# Substitutions in a minibinder against RNA 2',3'-cyclic phosphodiesterase

The target, an RNA 2',3'-cyclic phosphodiesterase from Actinomycetota: MMDAGTAIRRAFIAVVPPDEVLEAISALVPSEPSRLMQWTHPIRWHVSVDFLGRVNDVEALVEDIEARLTEVEPFTLRLRSAGAFAEARRAEVFWLGVEDPDSGLRATHARVHDAATDHGIRIAAQIFTPHLTLARLRRRADLRPDIAALDGVAIGDPWVVKELSLFDAPRSGMGVENGPYRHVSTLRLKG

The starting minibinder, 87 residues long: SQPEKIERVFRFAFSMLENGNINSESQKVLHDLLLELDDDLYDKVSAVLAAALEAALKDPEAIKPVLEFFDSAAKNAESFYRYLKSQ

The target site combines strands bearing Phe51, Phe85, Val93, Thr133 and Arg136 with loops bearing Ile123 and several arginines, including Arg9, Arg10, Arg54 and Arg171. It thus offers hydrophobic patches amid considerable positive charge. The binder meets it mainly through helix 2, supported by helix 3.

All structures and binding outcomes here come from computational prediction rather than measurement. Each step modifies the baseline, meaning the best design so far.

Step 1. Against the starting design, H31N is predicted to make a better binder. In helix 2, His31 hydrogen-bonds to the backbone of target Arg9 and Arg54. The smaller Asn31 keeps the Arg9 bond and a contact with target Phe51, while binder Tyr42 takes over bonding to Arg54. A compact polar group may let its neighbours settle more comfortably. H31N is carried forward.

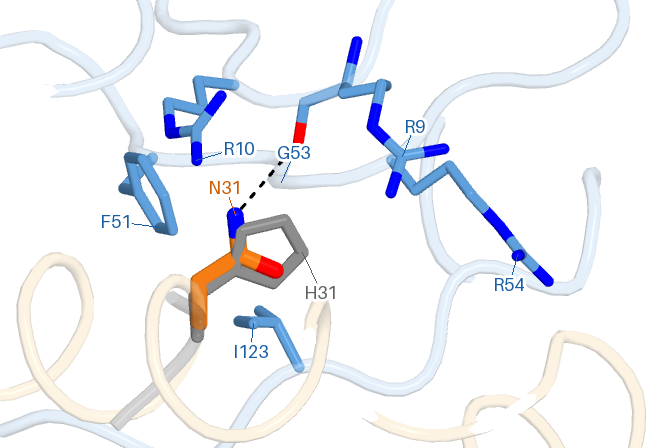
H31N beside target Arg9, Phe51 and Arg54, with the old side chain gray, the new one orange and target residues blue. Only one of the repeated predictions is pictured each time, with dashes for its possible hydrogen bonds; the text counts only contacts that most of the models share.

Step 2. L35K and S46E on the binder: predicted binding is sharply down versus the baseline. Leu35 in helix 2 lies against target Arg9, Arg10 and Arg54, and Ser46 in helix 3 touches target Arg122. The variant cannot be placed reliably. Repulsion between lysine and the arginines is plausible, but the two substitutions are not separated.

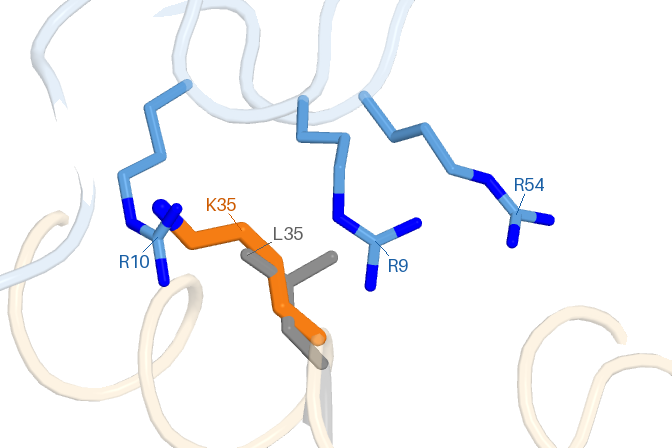
L35K overlaid on the baseline pose, near target Arg9, Arg10 and Arg54.

Step 3. The L35N form is expected to grip the target less tightly. Asn35 hydrogen-bonds to target Arg54 and the Arg9 backbone but gives up leucine's contact with Arg10, and binder Asp43 loses its salt bridge to Arg54. Arginine has a hydrocarbon stem as well as a charged tip, and covering those stems may matter more here than adding hydrogen bonds.

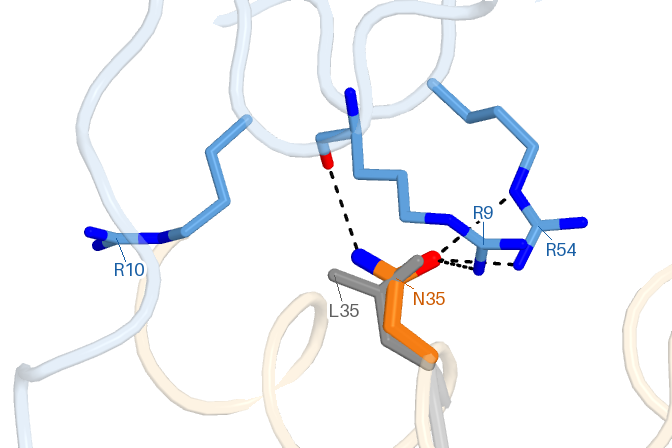
L35N among target Arg9, Arg10 and Arg54.

Step 4. For N19E with Q27A, the computed binding outlook is positive. In helix 1, Asn19 only grazes target Ala86, whereas Glu19 forms a salt bridge with target Arg140, though close to the like-charged Glu92. In helix 2, Ala27 sheds glutamine's hydrogen bonds to target Ala124 and Gln126 but still touches Phe51. Binder Ser24 gains a hydrogen bond to target His131, and binder Asn31 now meets target Gly53 and Ile123. Neither substitution can be credited alone, and both join the baseline.

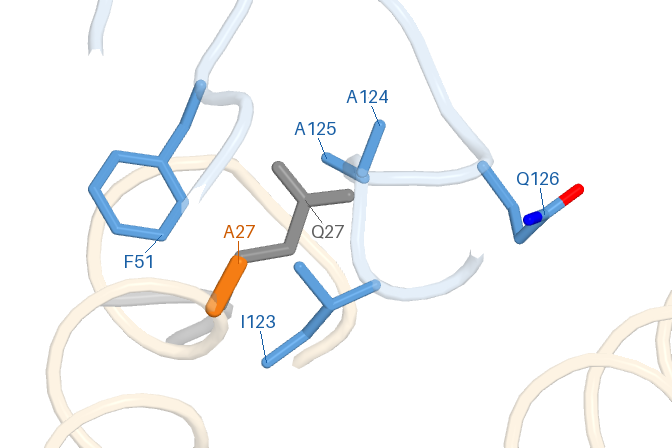
Q27A near target Phe51, Ala124 and Gln126.

Step 5. Against this baseline, E19W is predicted to leave binding about unchanged. Tryptophan trades the salt bridge with target Arg140 for contact with target Arg90, and removes the charge beside Glu92. These effects may cancel, or the position may contribute little. Glu19 stays.

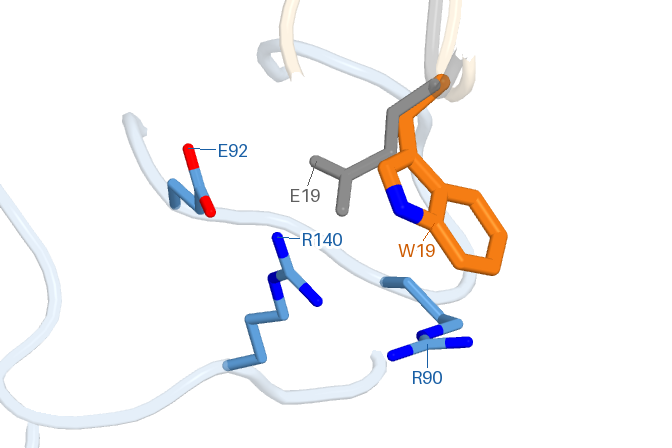
E19W with target Arg90, Glu92 and Arg140.

Step 6. Y42E sends modelled binding far below the baseline. Tyr42 in helix 3 rests on target Arg54 and hydrogen-bonds to its backbone. Glutamate replaces both interactions with a salt bridge, and binder Leu35 also loses touch with Arg54. Since binder Asp39 and Asp43 already pair with that arginine, another acid probably cannot repay the loss of the ring.

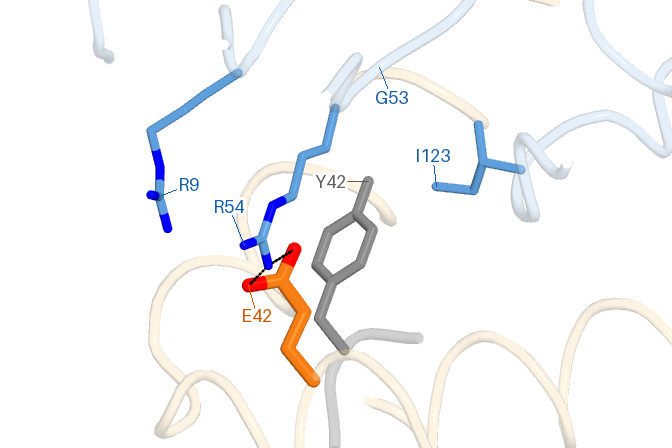
Y42E beside target Arg9, Gly53 and Arg54.

Step 7. The N21W form is predicted to hold the target less tightly. Asn21, in the loop before helix 2, touches target Ala86 and hydrogen-bonds to Glu92. Tryptophan spreads across target Phe85, Ala86 and Glu92 without that bond, and the link from binder Ser24 to target His131 disappears. Extra surface seems a poor exchange for these polar contacts.

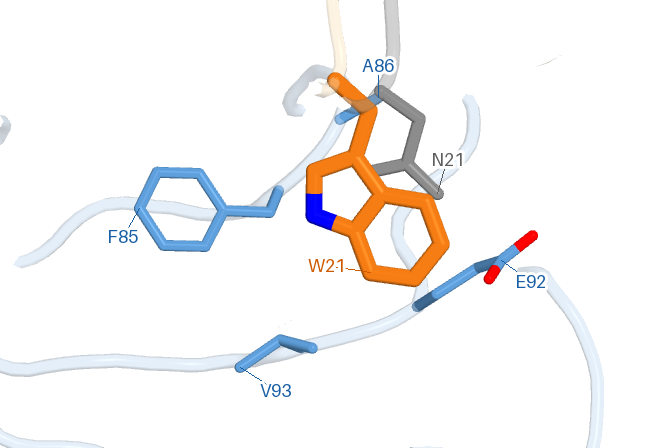
N21W near target Phe85, Ala86 and Glu92.

Step 8. For A27V with A50V, the predicted binding outlook is strongly negative. Val27 adds target Ile123 to its Phe51 contact, and Val50 in helix 3 adds target Ile123 and Ala125 to its Arg122 contact. Meanwhile, binder Asn31 leaves target Gly53, and binder Asp39 loses a hydrogen bond to target Arg54. Either valine, or both, may wedge the surfaces apart.

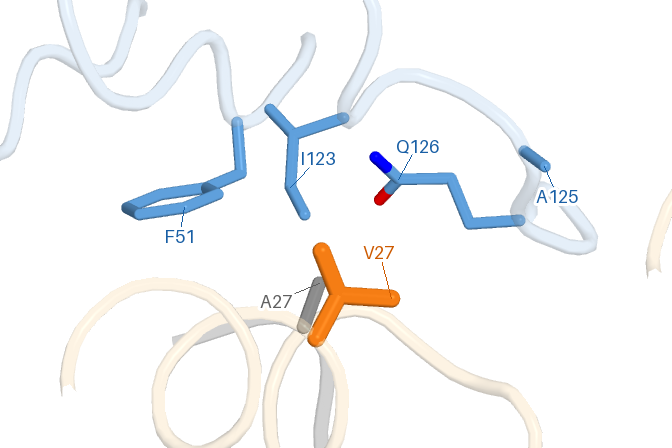
A27V with target Phe51, Ile123 and Ala125.

Step 9. Against the baseline, A27S is expected to give an about equally good binder. Serine exchanges alanine's contact with target Phe51 for a hydrogen bond to target Gln126. A small side chain apparently fits here whether polar or not. Ala27 is retained.

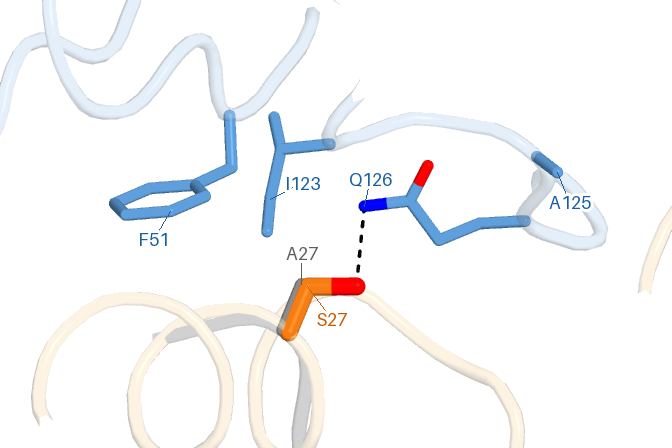
A27S near target Phe51 and Gln126.

Step 10. N31H on the binder: computed binding is steeply down versus the baseline. The restored histidine again reaches target Arg54 and bonds to its backbone. However, binder Leu35 loses contact with that arginine, binder Ser24 its bond to target His131, and binder Glu25 its packing against target Thr133. As step 1 suggests, the ring seems to gain local contacts at its neighbours' expense.

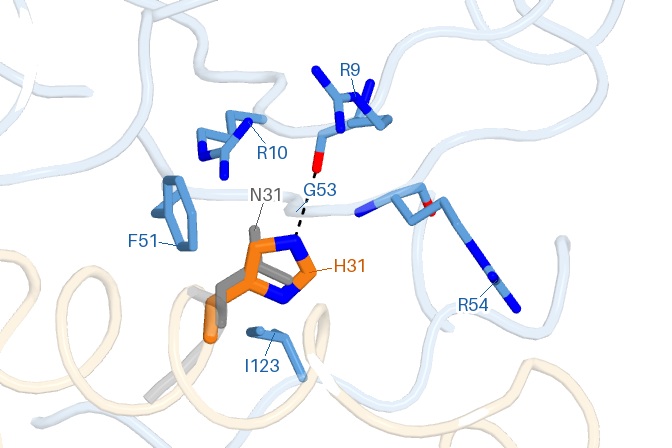
N31H among target Arg9, Phe51, Gly53 and Arg54.

Step 11. The form carrying I22R and L34S is predicted to grip far less tightly. Binder loop residue Ile22 only brushes target Gln126 and Ile127, while Arg22 bonds to Ile127 backbone to backbone. In helix 2, Ser34 abandons leucine's contact with target Ile123, which binder Asn31 also loses. Uncovering this hydrophobic residue may be the cost, although I22R could contribute.

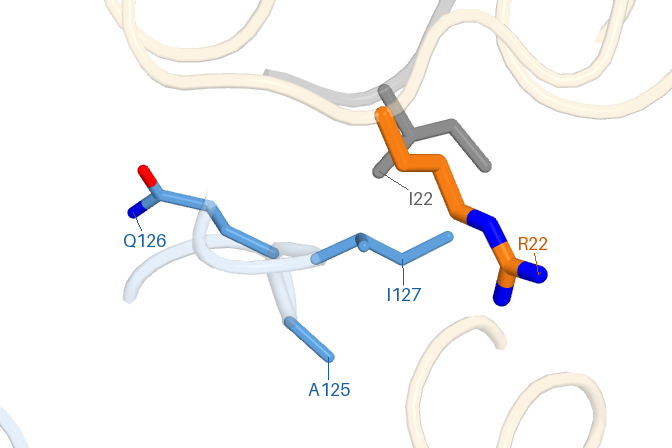
I22R beside target Ala125, Gln126 and Ile127.

Step 12. For N31Y, the modelled binding outlook is strongly negative. Tyrosine keeps contact with target Phe51, Gly53 and Ile123 and adds Leu52, but lacks asparagine's bond to the Arg9 backbone. Binder Leu35 again parts from target Arg54. Both rings tried at position 31 appear too bulky.

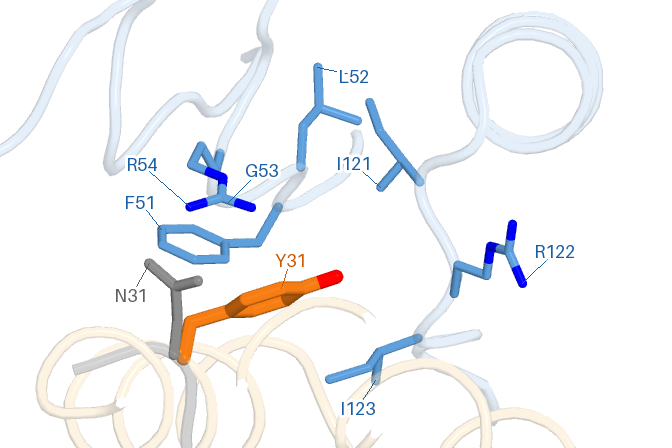
N31Y with target Phe51, Leu52, Gly53 and Ile123.

Step 13. Against the baseline, L34E with E36S is predicted to make a much poorer binder. Leu34 covers target Ile123 and Glu36, also in helix 2, pairs with target Arg171, but neither replacement holds a lasting contact. Binder Asn31 also loses its bond to target Arg9. A hydrophobic contact and a salt bridge vanish together, so their shares are unknown.

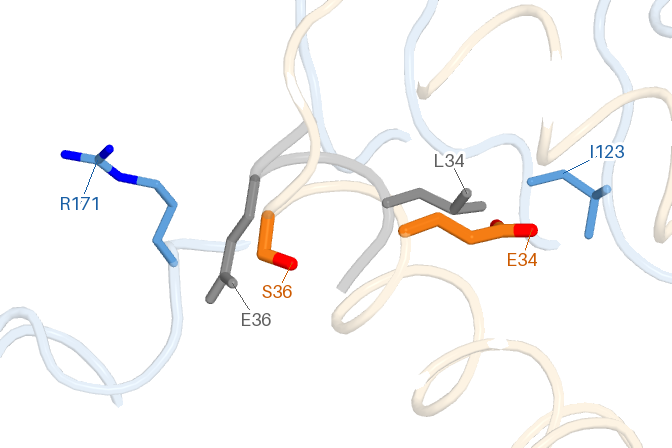
L34E and E36S with target Ile123 and Arg171.

Step 14. L35I and S46R together take predicted binding far below the baseline. Ile35 touches and hydrogen-bonds to target Arg9 but lacks leucine's reach to Arg10 and Arg54. Where Ser46 scarcely meets target Arg122, Arg46 bonds to the target backbone at Gly120 and Arg122 and touches Ile123. Isoleucine's different branching may spoil the fit, though harm from Arg46 is not excluded.

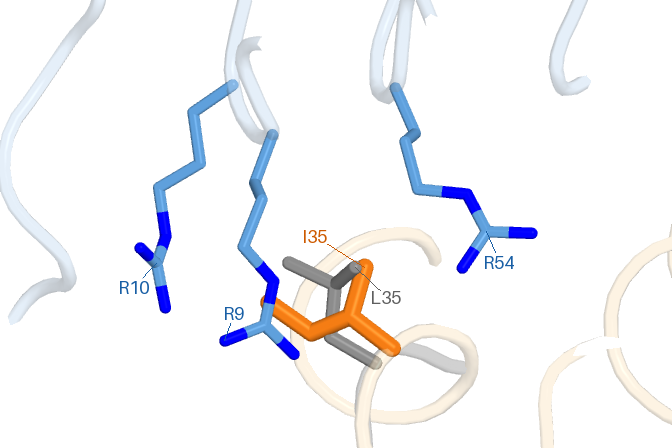
L35I near target Arg9, Arg10 and Arg54.

Step 15. The form with E19K and D32F is expected to bind much less tightly. No dependable pose emerges, so only the old contacts are known. Glu19 pairs with target Arg140, while Asp32 in helix 2 pairs with target Arg10 and hydrogen-bonds to Ser172. Step 5 suggests Glu19 is dispensable, which casts suspicion on D32F, but lysine could also be repelled by Arg140.

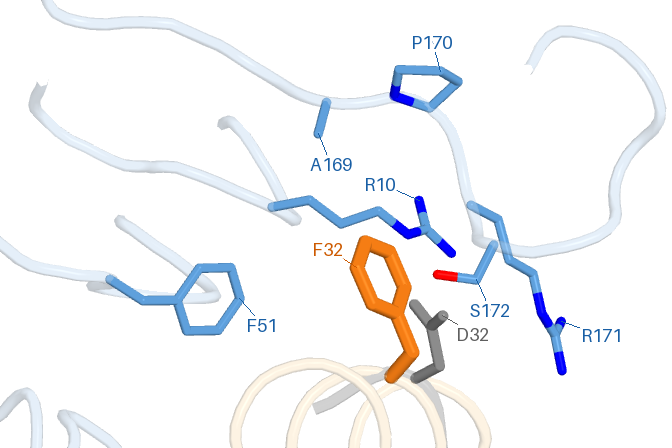
D32F overlaid on the baseline pose, near target Arg10, Arg171 and Ser172.

Step 16. For E25L, the computed binding outlook is strongly negative. Glu25 in helix 2 lies against target Phe85, Val93 and Thr133, hydrogen-bonding to Thr133 and forming a salt bridge with Arg136. The leucine variant finds no convincing placement. Leucine offers hydrocarbon but neither polar interaction, which suggests that the carboxylate is an anchor.

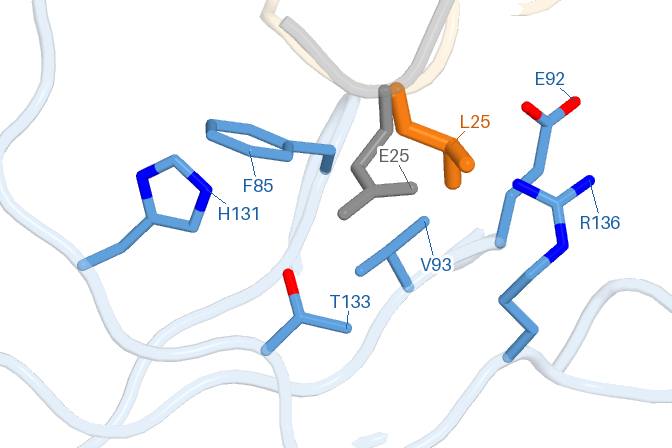
E25L overlaid on the baseline pose, near target Phe85, Thr133 and Arg136.

Step 17. Against the baseline, I22L with K28N is predicted to leave a far poorer binder. Leu22 turns a glancing contact with target Ile127 into a backbone hydrogen bond, and Asn28 in helix 2 touches target Phe51, as lysine does. Yet the binder shifts, and its Asn21 and Ser24 lose their bonds to target Glu92 and His131. The contacts at the substituted positions do not explain the movement.

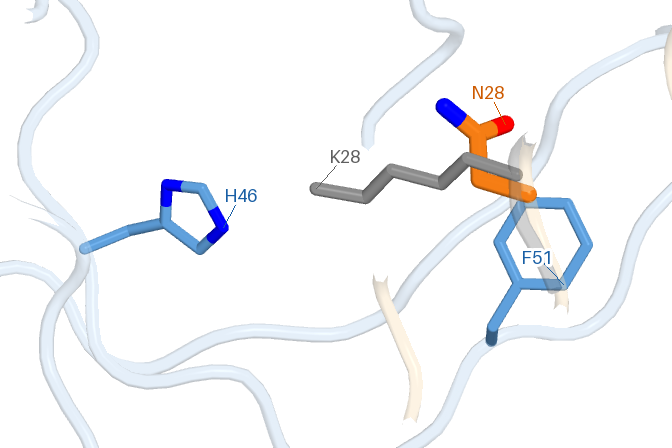
K28N beside target His46 and Phe51.

Step 18. E25Q and L35Q on the binder: modelled binding is sharply down, and no reliable pose results. Glutamine resembles Glu25 in shape but cannot form its salt bridge with target Arg136. At position 35, it puts an amide where leucine covers target Arg9, Arg10 and Arg54. Both positions are sensitive alone (steps 3 and 16), so either could be responsible.

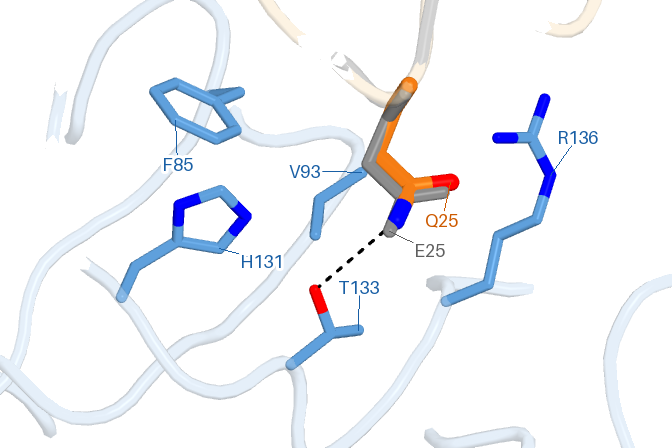
E25Q overlaid on the baseline pose, near target Val93, Thr133 and Arg136.

The best design overall is that of step 4, which carries N19E, Q27A and H31N and is predicted to bind far better than the start, with a confidently modelled interface: SQPEKIERVFRFAFSMLEEGNINSESAKVLNDLLLELDDDLYDKVSAVLAAALEAALKDPEAIKPVLEFFDSAAKNAESFYRYLKSQ

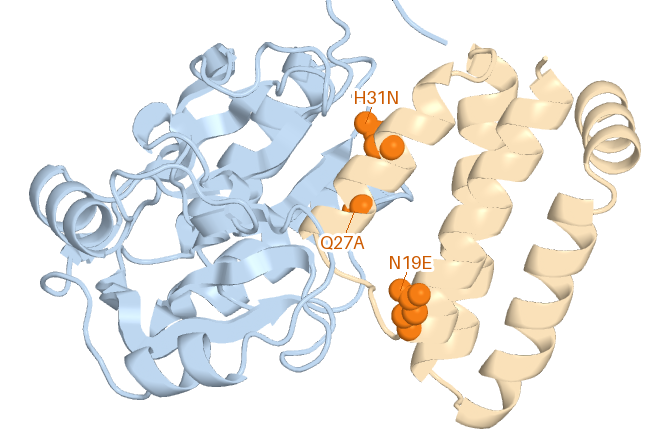
The final complex, with the target pale blue, the binder pale orange and side chains that differ from the start as orange spheres.

Against this target, the predictions favor a helix 2 that combines well-placed acids with closely fitting side chains. Single substitutions give the clearest support to glutamate at 25 for target Thr133 and Arg136, compact asparagine at 31 for the target Arg9 backbone, and leucine at 35 across the arginines. Outside that helix, they favor tyrosine at 42 on target Arg54 and asparagine at 21 for target Glu92. Position 27 accepts alanine or serine, and position 19 either glutamate or tryptophan.

Paired substitutions suggest, less firmly, keeping acids at 32 and 36 for target Arg10 and Arg171, and leucine at 34 for target Ile123. The predictions disfavor rings at 31, tryptophan at 21, added bulk at 27 and 50 together, and loss of the charge at 25. Despite the site's positive charge, they also disfavor trading the packing of binder Leu35 or Tyr42 for extra hydrogen bonds or another salt bridge.